# Side-chain choices in a nanobody against MCA0184

An arginine sits on a loop just past a helix of UPF0102 protein MCA0184, from Pseudomonadota, offering both a positive charge and a long side chain to pack against. A 116-residue nanobody is modelled against this loop, the helix and a nearby strand. All structures and effects described here come from computation, and none was measured in an experiment.

Target sequence: MAVSGSHRPLTGPQAESWTAEYLTARGLRLIERNYRCRLGEIDLVMAEGATLVFVEVRYRSGKRYGGALASVDRHKCRRLLATAQHYMVEHRVTGAVRLDVVAVSPGAAGPQAEWIRNAIEAQ

Starting nanobody: QLQLVESGGGLVQAGGSMRLSCAASGTSSIFLMGWHRQAPGKQRELVAKIGSGVTNYDDSVKGRFTISRDNTKNTVYLQMNSLKVEDTAVYYCAATLLTNLGREYWGQGTQVTVSS

Modelled complex:
């Protein structure tokens, strides 16, 4: 009989897969994983209704990193925006888009997520 | 407030050329710009889209239309060559702002009429 709620660390790819399932359970539809261009990469491309949602998955180690709650740094934000722009041009996207961050961390009952909608806006 | 103003439309004979301009005025930085068109009785469709260093075109205009951008003037252009009667439409400029990716802004449109 499997032990429910067992905790274990996730790898980056596992955190991305877990996040895709987490967001799908909350009504988003997965379009593409690991979109890449010369400007950067996007972990998940999803849809919430008519809104295209680009998702950055952050894996936060527990106490080992202390300040892992810090916002996405400006360089990463610029690369995400540039990559999203490239996706939108390449795929002829129109209408509303959004860039979300999902911070995944270990927890007693398995992975936990902090989902920040519209977390990345150009400054 | 972002305002988009198209210009350059009019009447042109098939095989001719025309250049559309879209001037963006306001205080916001532009994230993405593009051209759409709507022919009578049809749905509005994307014609061309431009980002930083990347462009894309609808197959029906590829090789004939060129989108370009002058960042110093916040202006996007659509050079239309080898025009066909089926290119007749109202052409709209659209933009997305860096400060609000969830909203797309539209100009008032400019009529392009291609006569045989």
């Amino acid at each position: 009989m499997a032990v429910s709620g067992s905790h274990r660390p996730l790898t980056g790819p596992q955190a991305e897969s877990w996040t895709a399932e987490y967001l799908t359970a909350r009504g988003l539809r997965l379009i593409e994983r690991n979109y890449r261009c010369r400007l950067g990469e996007i972990d998940l491309v999803m849809a919430e209704g008519a809104t295209l949602v680009f998702v950055e998955v952050r894996y936060r180690s527990g106490k080992r990193y202390g300040g892992a709650l810090a916002s996405v740094d400006r360089h990463k934000c610029r690369r995400l925006l540039a990559t999203a722009q490239h996706y939108m041009v390449e795929h002829r996207v129109t209408g509303a888009v959004r860039l979300d961050v999902v911070a995944v961390s270990p927890g007693a009952a398995g992975p936990q997520a902090e989902w920040i909608r519209n977390a990345i806006e150009a400054q | 407030q972002l305002q988009l103003v198209e210009s350059g439309g009019g009447l042109v004979q098939a095989g001719g050329s025309m250049r559309l301009s879209c001037a963006a005025s306001g205080t916001s930085s532009i994230f993405l710009m593009g051209w759409h068109r709507q022919a009578p009785g049809k749905q509005r469709e994307l014609v061309a889209k431009i980002g930083s260093g990347v462009t894309n075109y609808d197959d029906s205009v590829k090789g004939r239309f060129t989108i370009s951008r002058d960042n110093t003037k916040n202006t996007v252009y659509l050079q239309m060559n080898s025009l066909k009667v089926e290119d007749t439409a109202v052409y709209y400029c659209a933009a997305t702002l860096l400060t609000n990716l969830g909203r797309e802004y539209w100009g008032q449109g400019t009529q392009v009429t291609v006569s045989s």

Residues are numbered sequentially along each chain, not by an antibody scheme. Each mutant is made from and compared with the baseline, the best design so far.

## 1. Phe31→Met

Phe31, in the binder's CDR1, lies against target helix residues Leu81 and Gln85, and its backbone hydrogen-bonds to Gln85. What happens with methionine here?

Computed binding goes down sharply, and no reliable complex is predicted. Methionine is also hydrophobic, so the shape or rigidity of the ring may be what matters.

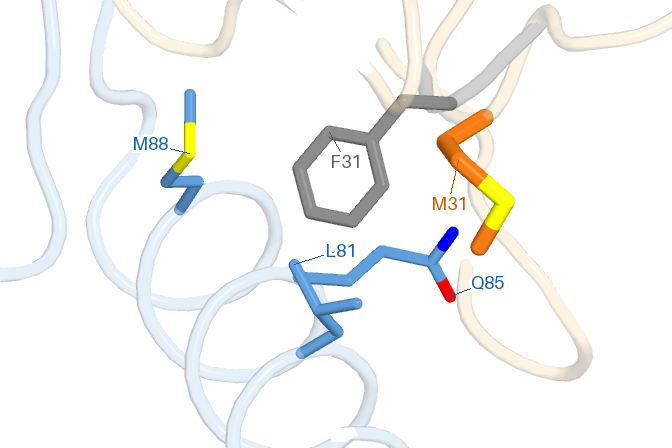
Phe31→Met overlaid on the baseline pose, with the old side chain gray, the new one orange, and target Leu81, Gln85 and Met88 blue. Each close-up shows one of several predicted models, with close polar atoms joined by dashes; a bond that most other predictions lack is treated as absent in the text.

## 2. Gly102→Thr

Gly102 in CDR3 makes a backbone-to-backbone hydrogen bond with Val97 on the target strand. How does threonine compare?

Computed binding holds steady. Threonine only grazes target Ala96 and Val97 and lacks the hydrogen bond, which suggests that this bond alone is dispensable.

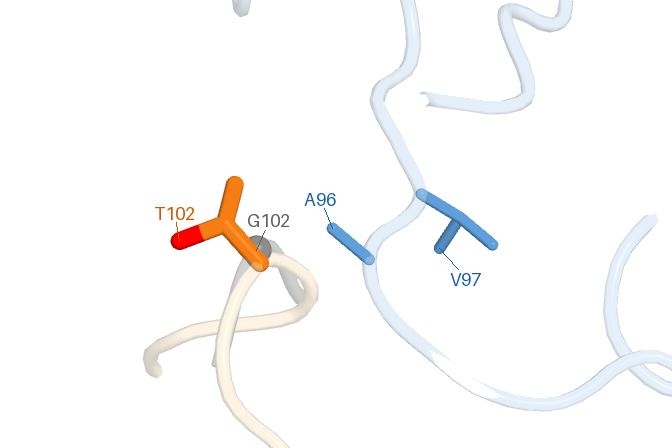
Gly102→Thr beside target Ala96 and Val97.

## 3. Lys49→Tyr

Lys49 in CDR2 rests on target Val89 and hydrogen-bonds to the backbone of target Val93. What does tyrosine do in its place?

It sends computed binding far down, leaving the nanobody's placement uncertain. A broad, rigid ring probably fits poorly where a slender chain reached the target backbone.

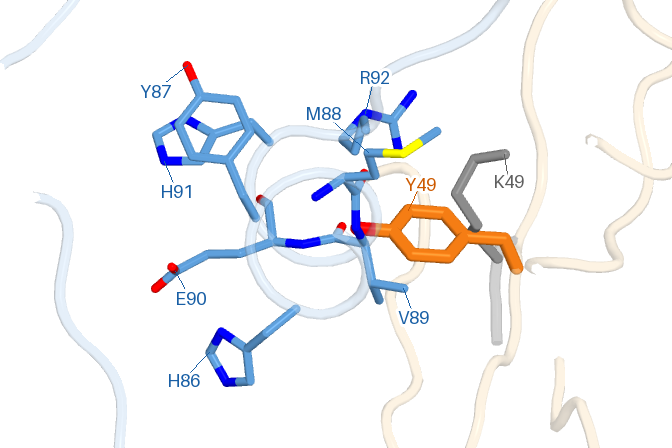
Lys49→Tyr overlaid on the baseline pose, with target residues His86 through Arg92.

## 4. Leu101→Phe

Leu101 in CDR3 touches target Val97 and pairs with it backbone to backbone. How does phenylalanine fare?

Computed binding goes down steeply, and the model settles on no dependable arrangement. Since both residues are hydrophobic, the likely problem is the ring's size or shape.

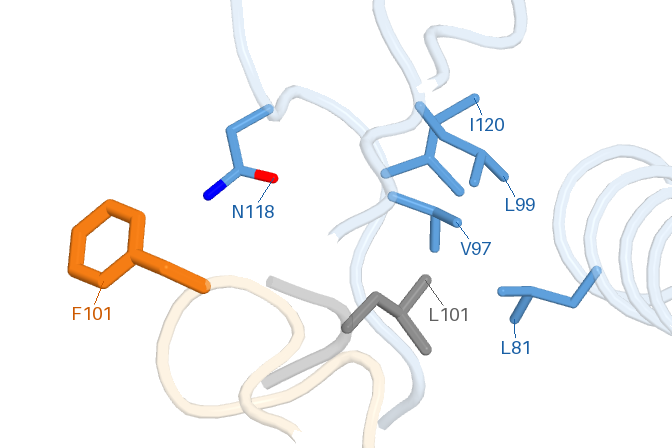
Leu101→Phe overlaid on the baseline pose, near target Leu81, Val97, Leu99 and Ile120.

## 5. Phe31→Ser

What if the binder's Phe31, which lies on target Leu81 and Gln85, becomes serine?

Computed binding goes down. Serine still touches Gln85 but loses the hydrogen bond to it and the contact with Leu81. Binder Leu32 and Ser52 gain packing on the helix, while the backbone hydrogen bonds from Ser52 to target Gln85 and from Leu101 to target Val97 disappear. A small residue may let the interface resettle in a way methionine does not, without making up for the ring.

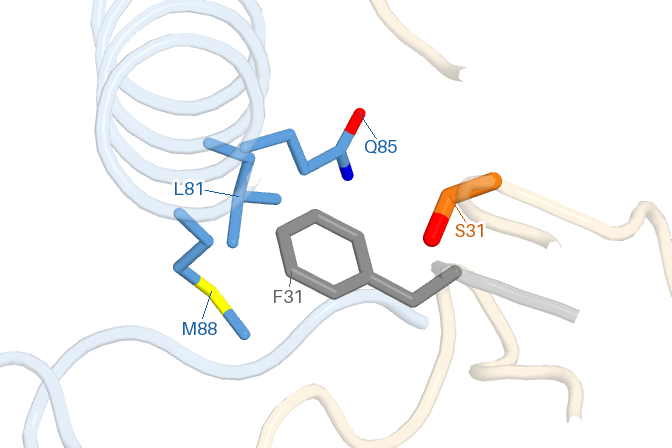
Phe31→Ser with target Leu81, Gln85 and Met88.

## 6. Gly51→Thr

Gly51 in CDR2 only brushes target Gln85 and Val89. What follows from a replacement with threonine?

Computed binding goes a long way down, with no trustworthy complex to inspect. There may be no room for a side chain, or the loop may need a backbone shape that favors glycine.

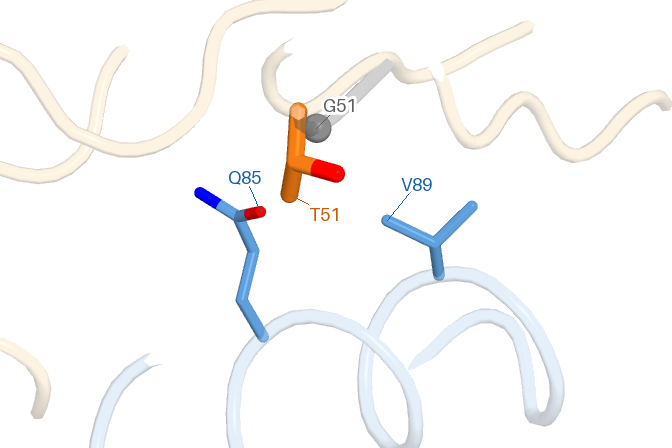
Gly51→Thr overlaid on the baseline pose, next to target Gln85 and Val89.

## 7. Gly51→Ser

How does serine do in place of the same binder glycine, beside target Gln85 and Val89?

Again computed binding goes down sharply, and the pose is unreliable. Serine is small and unbranched, so the cost in both mutants seems to come from losing glycine itself.

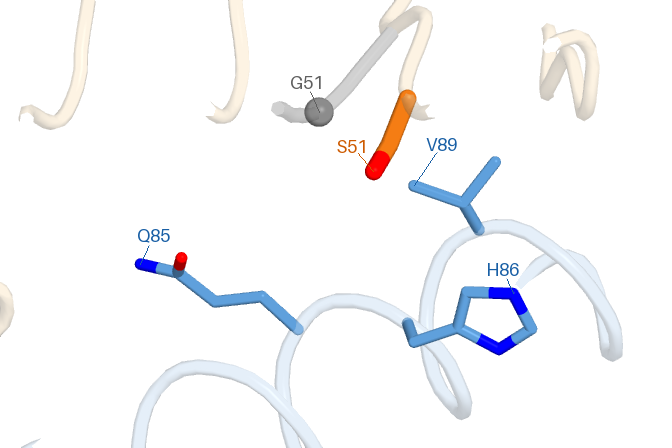
Gly51→Ser with target Gln85, His86 and Val89.

## 8. Gly53→Arg

Gly53 in CDR2 makes glancing contact with target Arg38. What is the effect of arginine here?

Computed binding stays about level. The replacement puts two positive charges close together, while binder Ser52 gains a hydrogen bond to target Gln85. These effects may cancel, or both may be small.

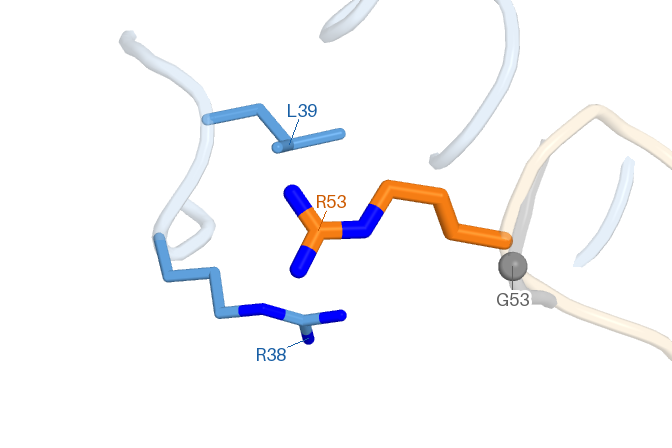
Gly53→Arg near target Arg38 and Leu39.

## 9. Glu104→Asn

Glu104 in CDR3 hydrogen-bonds to the backbone of Gly95 in the target loop. What changes with asparagine?

This mutant's computed binding goes down. Asparagine bonds to the backbone of target Thr94 instead, and binder Leu101 and Gly102 both lose their backbone pairing with target Val97. The shorter, neutral side chain may draw CDR3 out of line with the strand.

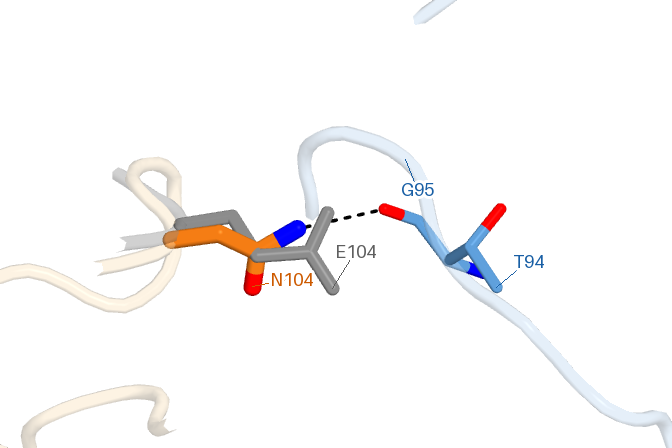
Glu104→Asn with target Thr94 and Gly95.

## 10. Thr55→Phe

Thr55 in CDR2 scarcely reaches target Val89. Where does phenylalanine leave the design?

Computed binding is essentially unchanged. The ring makes equally faint contact, and binder framework residue Leu46 stops packing against target Thr94. Position 55 appears too peripheral to make use of the added bulk.

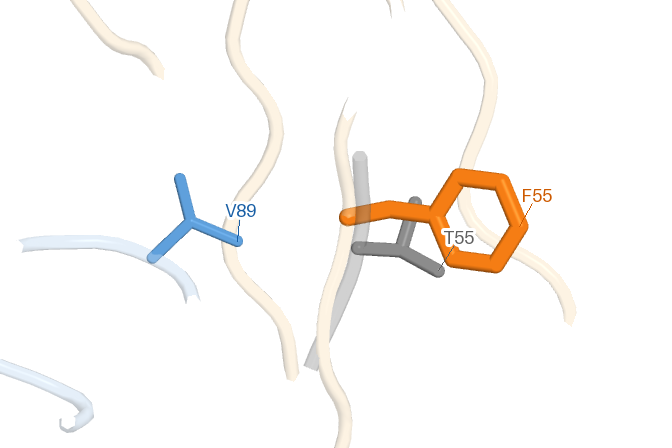
Thr55→Phe beside target Val89.

## 11. Lys49→Gln

The binder's Lys49 touches target Val89 and bonds to the Val93 backbone. How does glutamine compare?

Computed binding goes up, and this mutant becomes the baseline. Glutamine keeps both interactions, and binder Phe31 gains contact with target Met88. Unlike tyrosine, glutamine is slim, and it may supply the hydrogen bond without the cost of partly burying lysine's charge.

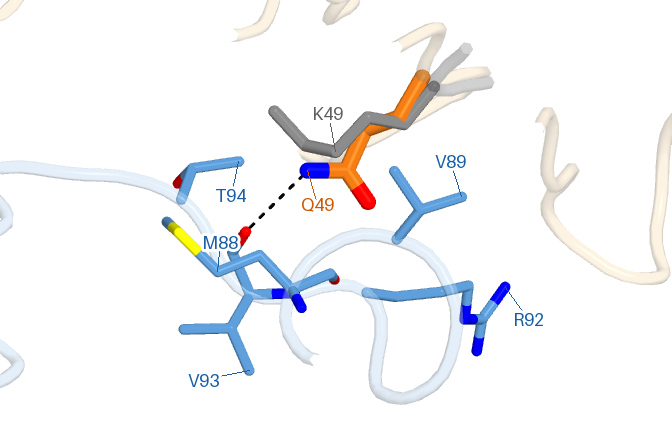
Lys49→Gln with target Met88, Val89, Arg92, Val93 and Thr94.

## 12. Tyr57→Lys

Tyr57 in CDR2 hydrogen-bonds through its backbone to target Arg92, the loop arginine. With binder Gln49 carried forward, what does lysine at position 57 do?

Computed binding hardly moves. Lysine makes no lasting contact with the target, so neither the ring nor that backbone bond seems essential.

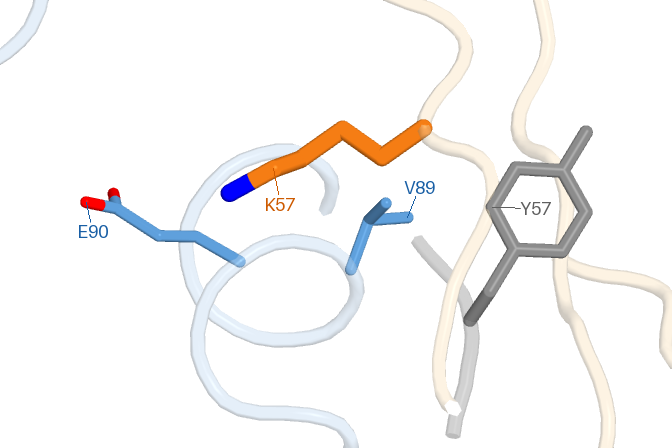
Tyr57→Lys near target Val89 and Glu90, with the baseline overlaid on the mutant's pose.

## 13. Leu101→Lys

In this baseline, binder Leu101 packs and pairs with target Val97, and its backbone also bonds to target Glu121. What results from lysine here?

Computed binding goes down heavily. Lysine finds no stable partner on the target, although binder Phe31 picks up target Val97 and binder Ser52 gains contacts with target Ala82 and Gln85. Together with the phenylalanine mutant, this suggests a site that needs a nonpolar side chain of about leucine's shape.

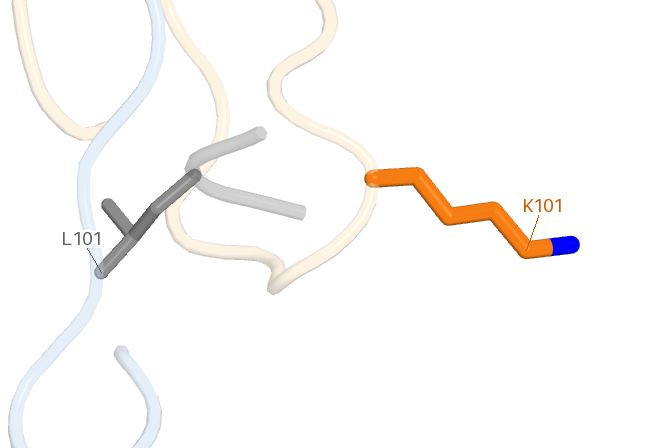
Leu101→Lys, with the baseline overlaid on the mutant's pose.

## 14. Val54→Met

Val54 in CDR2 sits against His86 and Val89 on the target helix. How does methionine fare?

There is little change in computed binding. Methionine keeps both contacts and extends to target Glu90. Meanwhile, binder Ser52 trades its backbone bond to target Gln85 for packing there and a bond to the backbone of target Ala82. The new arrangement appears to be worth about as much as the old.

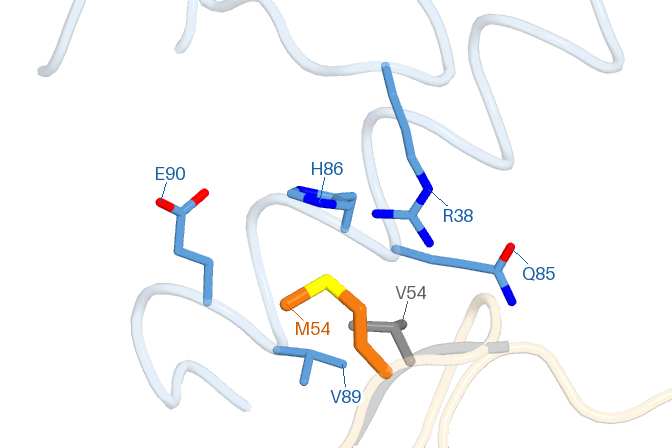
Val54→Met with target Gln85, His86, Val89 and Glu90.

## 15. Phe31→His

The binder's Phe31 now contacts target Leu81, Ala84, Gln85 and Met88, keeping its backbone bond to Gln85. What happens with histidine?

Computed binding goes far down, and no credible pose emerges. Histidine's smaller, more polar ring probably matches this largely hydrophobic patch poorly.

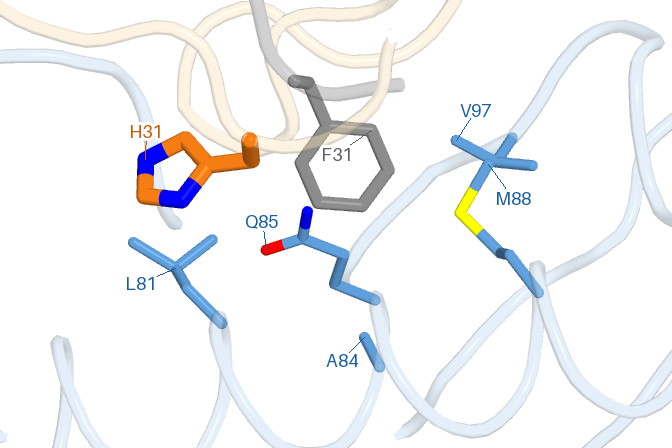
Phe31→His among target Leu81, Ala84, Gln85, Met88 and Val97.

## 16. Leu98→Tyr

Leu98 in CDR3 shares a backbone-to-backbone hydrogen bond with target Ala122. What does tyrosine do here?

It takes computed binding up, and the replacement is kept. In place of the Ala122 bond, tyrosine lies against target Leu81 and hydrogen-bonds to target Gln85. At target Arg92, binder Leu46 gains a backbone hydrogen bond and binder Asp58 gains packing. A ring tipped with a hydroxyl plausibly suits a helix face with neighboring nonpolar and polar groups.

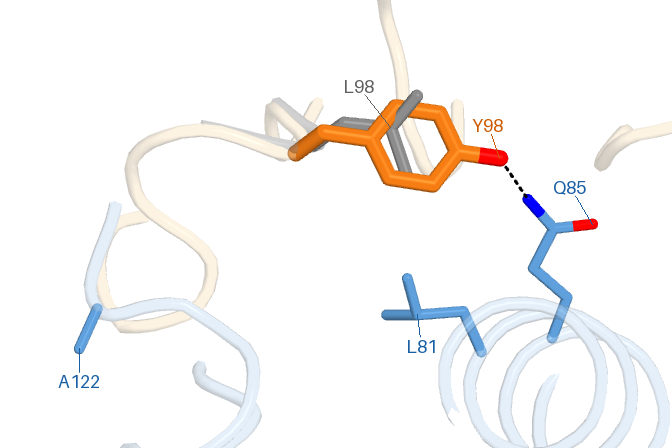
Leu98→Tyr with target Leu81, Gln85 and Ala122.

## What this target wants from a binder

The best design overall is Lys49→Gln/Leu98→Tyr, whose computed binding is far above that of the start.

Final nanobody: QLQLVESGGGLVQAGGSMRLSCAASGTSSIFLMGWHRQAPGKQRELVAQIGSGVTNYDDSVKGRFTISRDNTKNTVYLQMNSLKVEDTAVYYCAATLYTNLGREYWGQGTQVTVSS

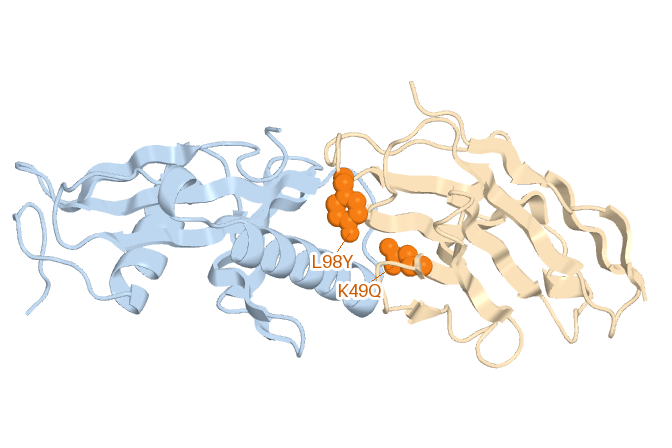
The whole final complex, with the target pale blue, the binder pale orange and the Lys49→Gln/Leu98→Tyr side chains as orange spheres.

Against target Leu81 and Gln85, the predictions favor aromatic binder residues: phenylalanine at 31 and hydrogen-bonding tyrosine at 98. Further along the helix, nonpolar binder residues Leu32 and Val54 cover target Met88 and Val89, respectively.

At the target loop, they favor a slim, neutral hydrogen-bonding side chain at binder position 49. Target Arg92 is held by binder Leu46, Asn56 and a salt bridge from Asp58, although none of these was varied. Along the strand, the preferred binder residues are Leu101 against target Val97 and Glu104 reaching the nearby Gly95 backbone.

In the binder, the predictions argue against methionine, serine or histidine at 31, tyrosine at 49, even a small side chain at 51, phenylalanine or lysine at 101, and asparagine at 104. Positions 53, 54, 55, 57 and 102 each tolerate the one replacement tried, with no clear gain in computed binding.